Designing a minibinder for an Anopheles AGAP009270-PA-like protein

The binder covers a patch of beta strands and adjoining loops on an AGAP009270-PA-like protein from Anopheles, where aromatic, aliphatic and charged side chains lie together. The target shown may be one domain of that protein. Every structure and outcome here is computed, and no binding has been measured.

Target sequence: MSLCLRNVRVTVPTAVRKGDSAQLFCYYELEDKERLYSIKWYKGKREFYRYTPQENPSMKVFNLDVERTLSNQSHVVIKAHETNVSGKYSCEVSADAPSFHTMIVSGDMEVIGKRFHRKLLRLASSSR

Starting binder, 91 residues: SLSVEEVRKSIKMLEKRVEELYEKAIAEEDREEPNYELAFLAERALEFLEKALKLLEKRKKNMSEKEYEELKEIIERSMEKVKVTIEIAEN

Each variant makes one change to the reference, the best binder so far, which is initially the starting design.

Binder E47, in helix 2, lies against target Y37 and hydrogen-bonds to it. How does E47->I alter recognition of the target?

Prediction: Recognition is about the same, and the reference stays. Isoleucine only grazes Y37, and binder E37 loses its polar links to target K88 and S106. These interactions seem dispensable, although binder R44 may compensate by reaching Y37.

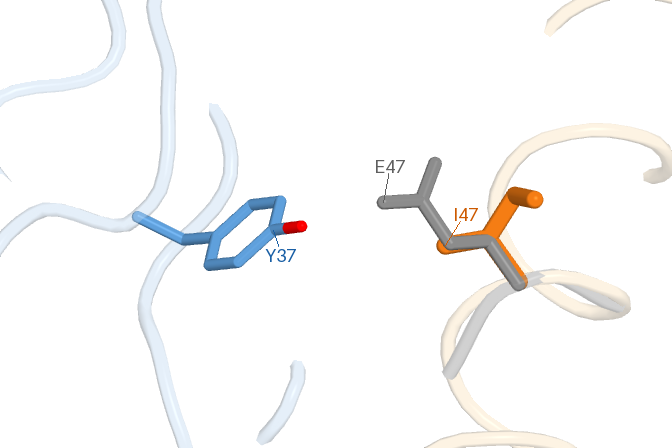
E47->I beside target Y37, with the old side chain gray, the new one orange and target residues blue. Each close-up shows one of several predicted models, with close polar atoms joined by dashes; the text counts only contacts that most of the models share.

Binder N91, the last residue, makes no lasting contact with the target. Is the N91->Q variant expected to keep, gain or lose binding?

Prediction: It is likely to gain binding, and becomes the reference. The slightly longer glutamine also stays clear of the target, so the contacts do not explain the gain.

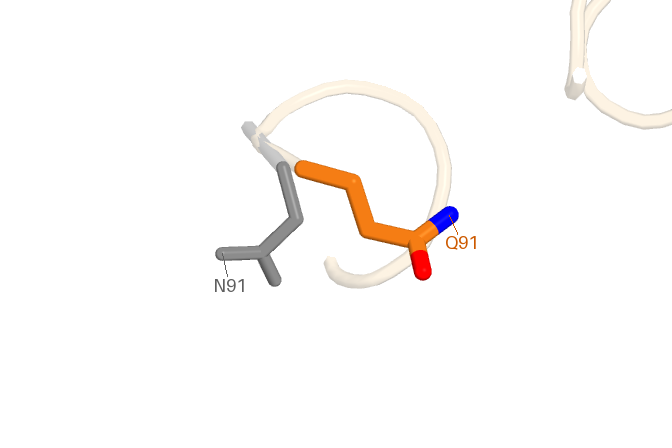
N91->Q, with no target residue near enough to draw.

Binder L41, in helix 2, rests on target strand residues T102 and I104. Does L41->Q retain, exceed or fall short of the reference's predicted binding?

Prediction: It falls far short. Glutamine keeps I104 but loses T102, and binder L55 leaves target F100, while binder K51 gains a salt bridge to target D96. A polar amide probably suits this greasy spot poorly.

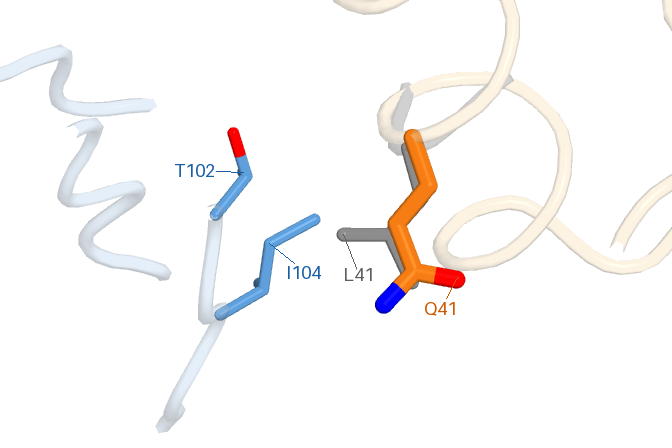
L41->Q with target T102 and I104.

Binder Y36, in helix 2, leans on target loop residue K45. Might Y36->R be expected to bind more poorly?

Prediction: Yes, poorer binding is expected. Arginine still touches K45, but it replaces a ring that can cushion the lysine's chain with a like charge, which probably repels it.

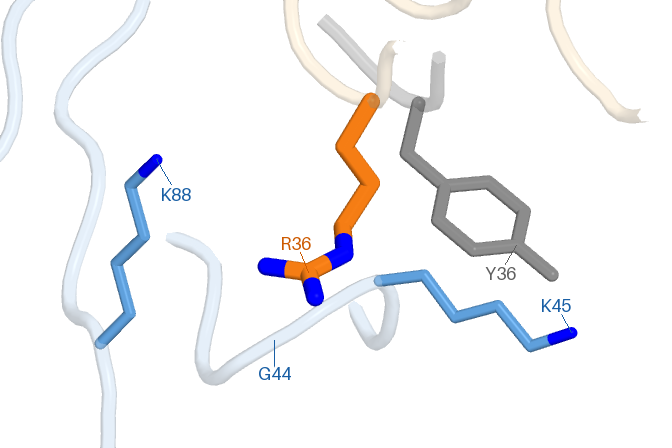
Y36->R near target G44, K45 and K88.

Binder L2, in the N-terminal loop, touches target P98. What does L2->Y do to recognition?

Prediction: Recognition worsens. Tyrosine trades P98 for target D96 and A97, hydrogen-bonding to D96, and binder E47 loses its hydrogen bond to target Y37. The bulky ring may shift the binder's seating at a cost the new bond does not repay.

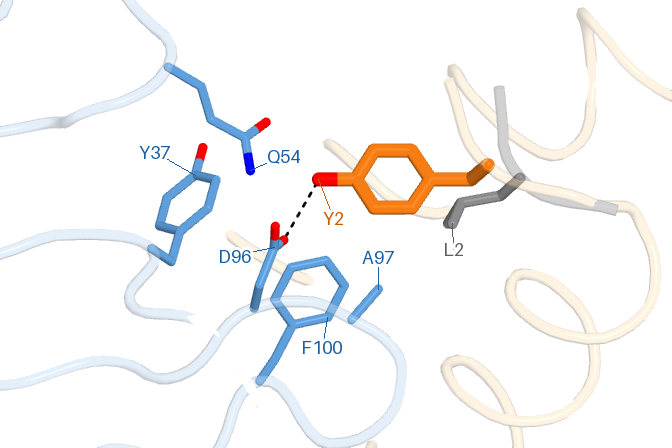
L2->Y near target D96, A97 and F100, with the old binder laid onto the new pose.

Binder K9, in helix 1, has no stable partner on the target. Would you expect K9->F to keep, gain or lose binding?

Prediction: A gain is likely, and this variant becomes the reference, carrying Q91 with it. Phenylalanine settles against target P98, although binder M13 lets go of target S99. Aromatic rings stack well on proline, which plausibly explains the improvement.

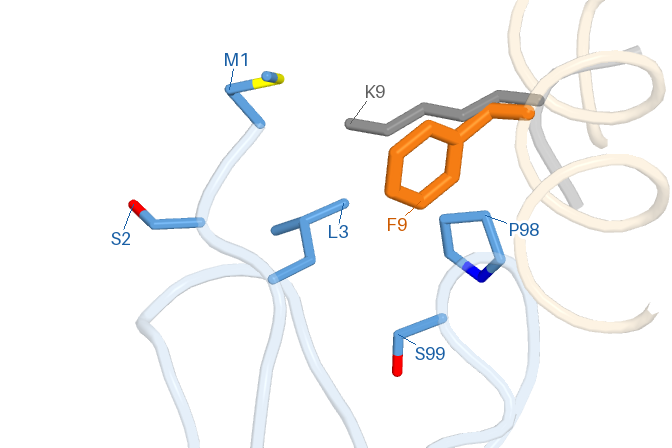
K9->F with target P98, S99 and nearby M1, S2 and L3.

Binder S10, in helix 1, hydrogen-bonds to the backbone of target P98 and touches both P98 and F100. Determine whether S10->A retains, exceeds or falls short of the reference's modelled binding.

Prediction: It falls short. Alanine touches the same residues but has no hydroxyl for the hydrogen bond, and binder L2 slips off P98. That bond probably helps hold the target loop against the helix.

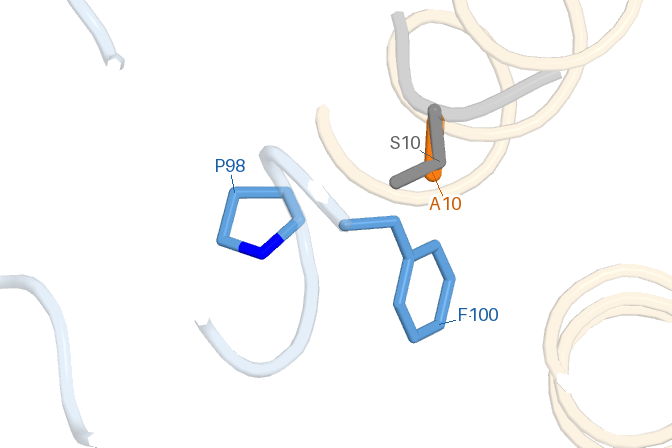
S10->A with target P98 and F100.

Might S10->E, replacing that same serine beside target P98 and F100, be expected to weaken binding?

Prediction: Yes, much poorer binding is expected. The variant cannot be placed reliably on the target, so its contacts are unknown. Glutamate is presumably too large for the space, and its carboxylate cannot donate a hydrogen bond to a backbone carbonyl.

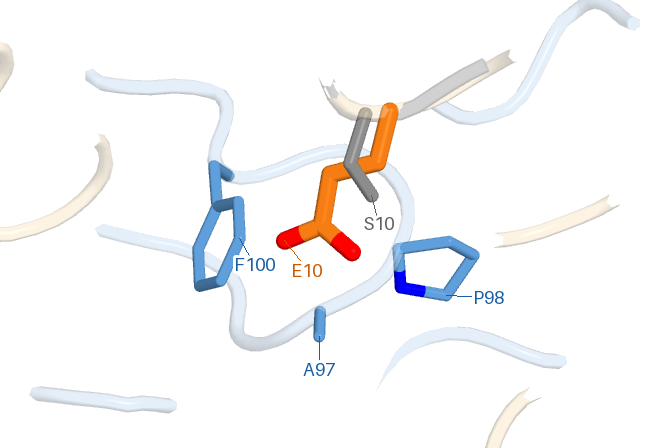
S10->E laid onto the earlier design's pose, near target A97, P98 and F100.

Binder F48, in helix 2, nestles among target Y37, S94 and F100. How does F48->L affect recognition?

Prediction: Recognition worsens greatly. Leucine keeps Y37 and F100 but misses S94, while binder R44 gives up its hydrogen bond to target Y42 and bonds to target S38 and S94. The site seems to need phenylalanine's flat shape as well as its hydrophobicity.

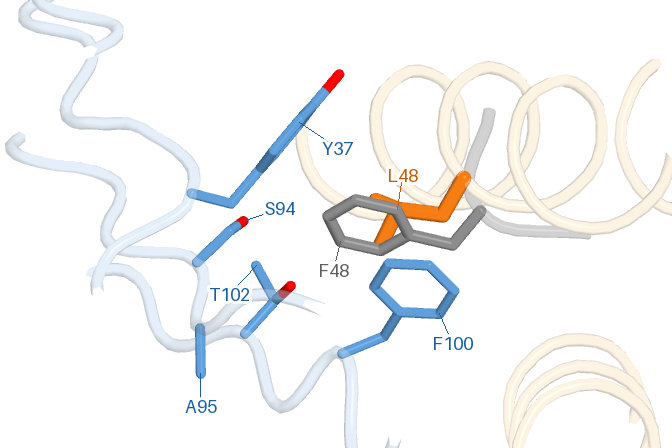
F48->L among target Y37, S94 and F100.

Binder F40, in helix 2, covers target Y42, K45 and I104. Is F40->R likely to keep, gain or lose binding?

Prediction: It is likely to lose binding. Arginine keeps Y42 and hydrogen-bonds to the backbone of target G44, but abandons K45 and I104. Lost nonpolar contact and a positive charge near K45 probably outweigh the new bond.

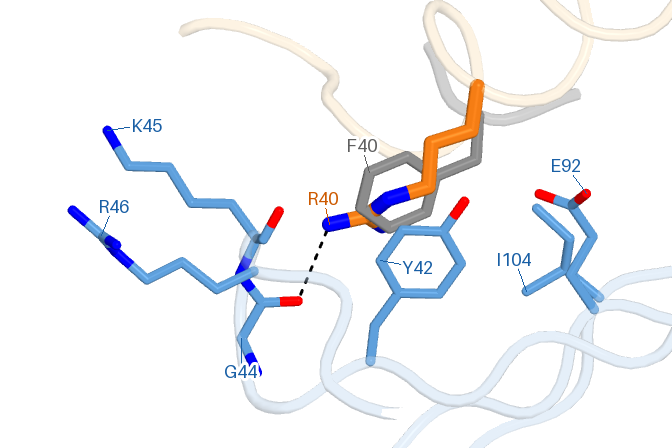
F40->R with target Y42, G44, K45 and I104.

F48->Y adds a hydroxyl to the binder ring that sits among target Y37, S94 and F100. Does it retain, exceed or fall short of the reference's predicted binding?

Prediction: It falls far short. Tyrosine keeps those neighbours and even hydrogen-bonds to the backbone of target A95, but binder R44 again swings from Y42 toward S38 and S94. Accommodating the hydroxyl may disturb a close fit.

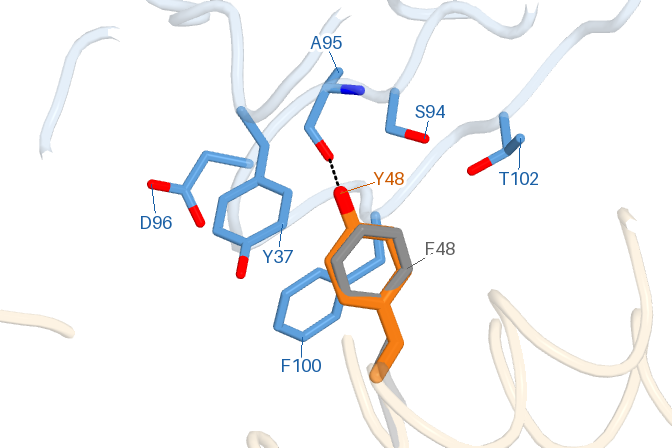
F48->Y with target Y37, S94, A95 and F100.

In the present reference, binder L41 spans target T102, M103 and I104. Should L41->A be expected to bind more poorly?

Prediction: Yes, weaker binding is expected. Alanine only brushes I104, probably leaving a gap over the strand. It costs less than glutamine did against an earlier reference, suggesting that both bulk and nonpolar character matter here.

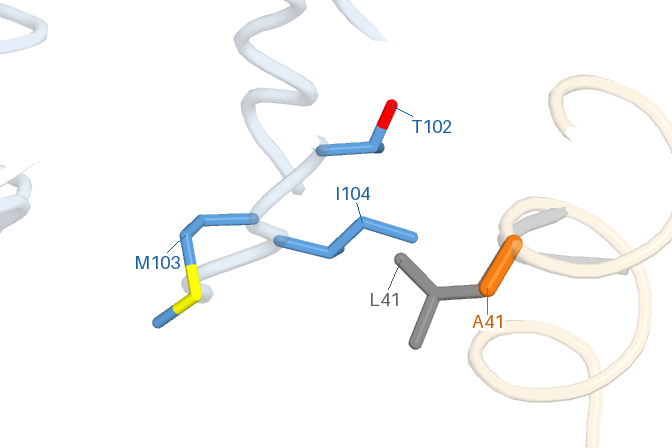
L41->A over target T102, M103 and I104.

Binder E37, in helix 2, forms a salt bridge with target K88, hydrogen-bonds to S106 and touches I104. How does E37->S alter recognition?

Prediction: Recognition is essentially unchanged, and the reference stays. Serine keeps only I104. The lost polar links may be worth little because water competes for such groups at the edge of an interface.

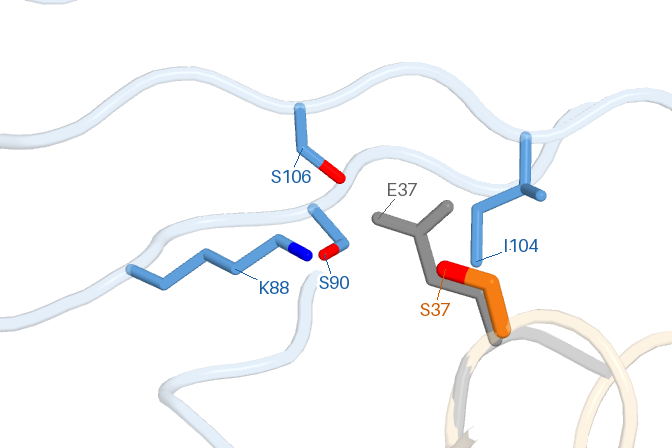
E37->S near target K88, I104 and S106.

Binder L55, in helix 2, lies against target F100. Is L55->M expected to keep, gain or lose binding?

Prediction: It is likely to keep it, and the reference is unchanged. Methionine also meets F100, so either nonpolar chain seems adequate on this side of the ring.

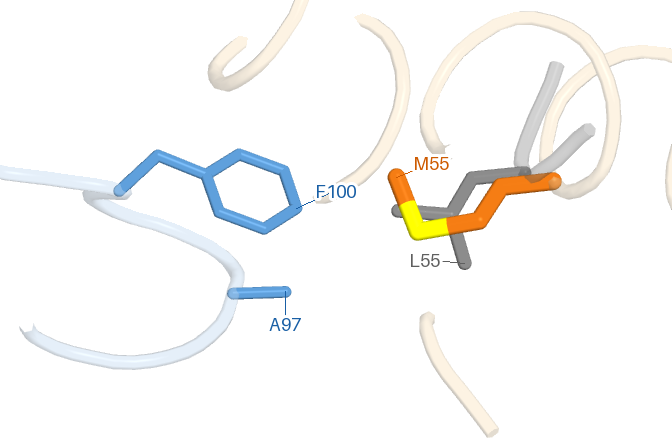
L55->M beside target A97 and F100.

Binder L2 now touches target A97 as well as P98. Determine whether L2->I retains, exceeds or falls short of the reference's computed binding.

Prediction: It retains it, without displacing the reference. Isoleucine loses A97 but holds P98, which binder E6 now touches too. Unlike tyrosine, a chain of leucine's size apparently preserves the fit against the proline.

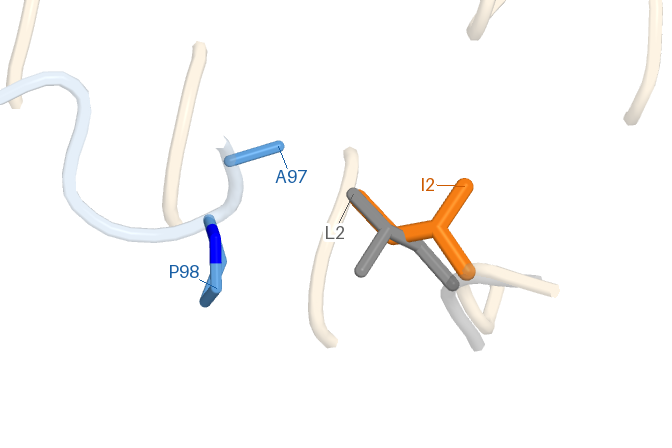
L2->I with target A97 and P98.

F48->M puts a flexible chain in place of the binder ring that meets target Y37, S94 and F100. Might poorer binding be expected?

Prediction: Yes, far poorer binding is expected. Like leucine, methionine reaches Y37 and F100 but not S94. Binder R44 loses its bond to target Y42, and binder L55 parts from F100. Flexibility seems no substitute for the ring's shape.

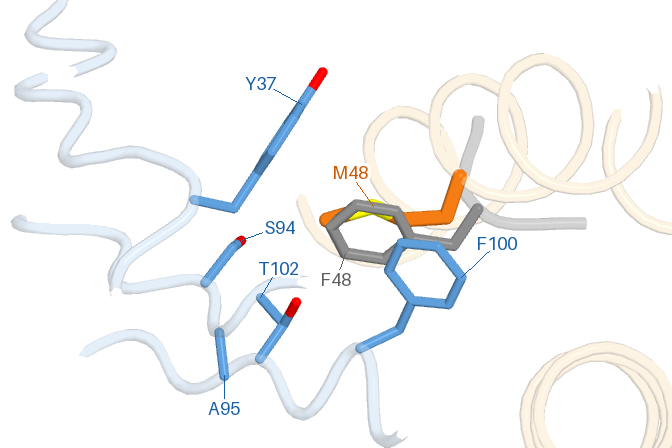
F48->M among target Y37, S94 and F100.

F48->W enlarges that same binder ring between target Y37, S94 and F100. What happens to recognition?

Prediction: Recognition worsens. Tryptophan keeps those contacts and hydrogen-bonds to target T102 and the F100 backbone, but binder E47 loses hold of Y37, perhaps through crowding. The setback is smaller than with leucine, tyrosine or methionine, possibly because the bond from binder R44 to target Y42 survives.

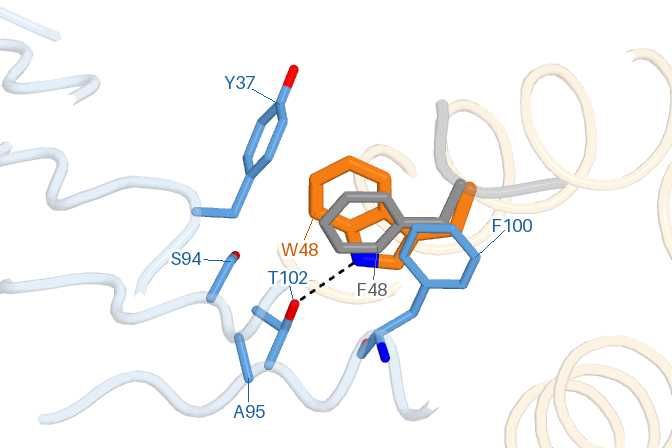
F48->W with target Y37, S94, F100 and T102.

Binder L21, in helix 1, makes no consistent contact with the target. Would L21->Y be expected to keep, gain or lose binding?

Prediction: It is likely to gain binding, and becomes the reference. Tyrosine just reaches target T102. So faint a contact hardly explains the gain, though the ring might also support neighbouring binder side chains.

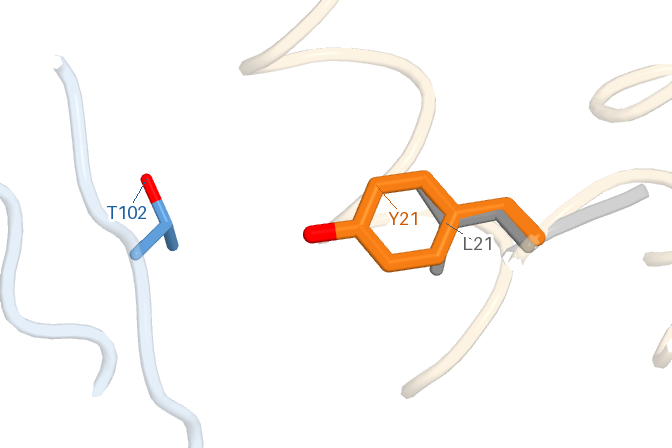
L21->Y near target T102.

The best design overall carries N91->Q, K9->F and L21->Y. It is predicted to be far better than the starting binder, and its interface is modelled with confidence.

Final binder: SLSVEEVRFSIKMLEKRVEEYYEKAIAEEDREEPNYELAFLAERALEFLEKALKLLEKRKKNMSEKEYEELKEIIERSMEKVKVTIEIAEQ

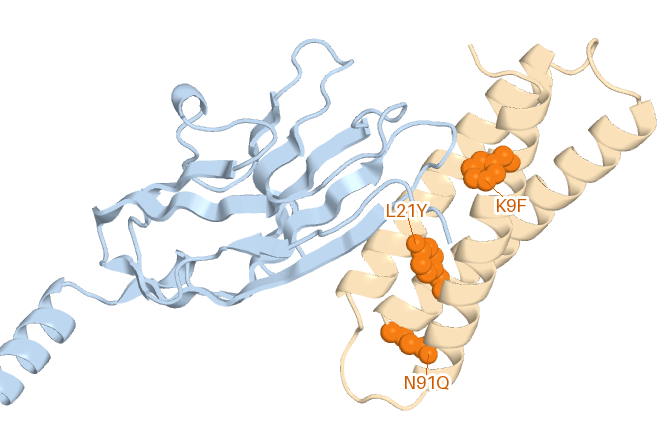
The final complex, with the target pale blue, the binder pale orange and the side chains that differ from the start as orange spheres.

The predictions favor a binder that grips the target loop around P98 and F100 and lays nonpolar side chains across the neighbouring strands. On helix 2, they favor phenylalanine at 48 among target Y37, S94 and F100, leucine at 41 over target T102 to I104, and aromatic residues at 36 and 40 beside target K45. On helix 1, they favor a small hydrogen-bond donor, serine, at 10 for the target P98 backbone, phenylalanine at 9 against that proline, and tyrosine at 21. Glutamine at 91 is also favored, for no evident reason. Binder L14, R17, R44 and K51 contact the target too, but their importance is untested.

The predictions leave room for leucine or isoleucine at binder position 2, leucine or methionine at 55, and loss of the glutamate at 37 or 47. They argue against arginine near target K45, a polar or very small residue at 41, alanine or especially glutamate at 10, tyrosine at 2, and every replacement tried for F48. A new hydrogen bond is no reason to accept a poorer fit, since the variants that add one from position 2, 40 or 48 are all predicted to bind less well.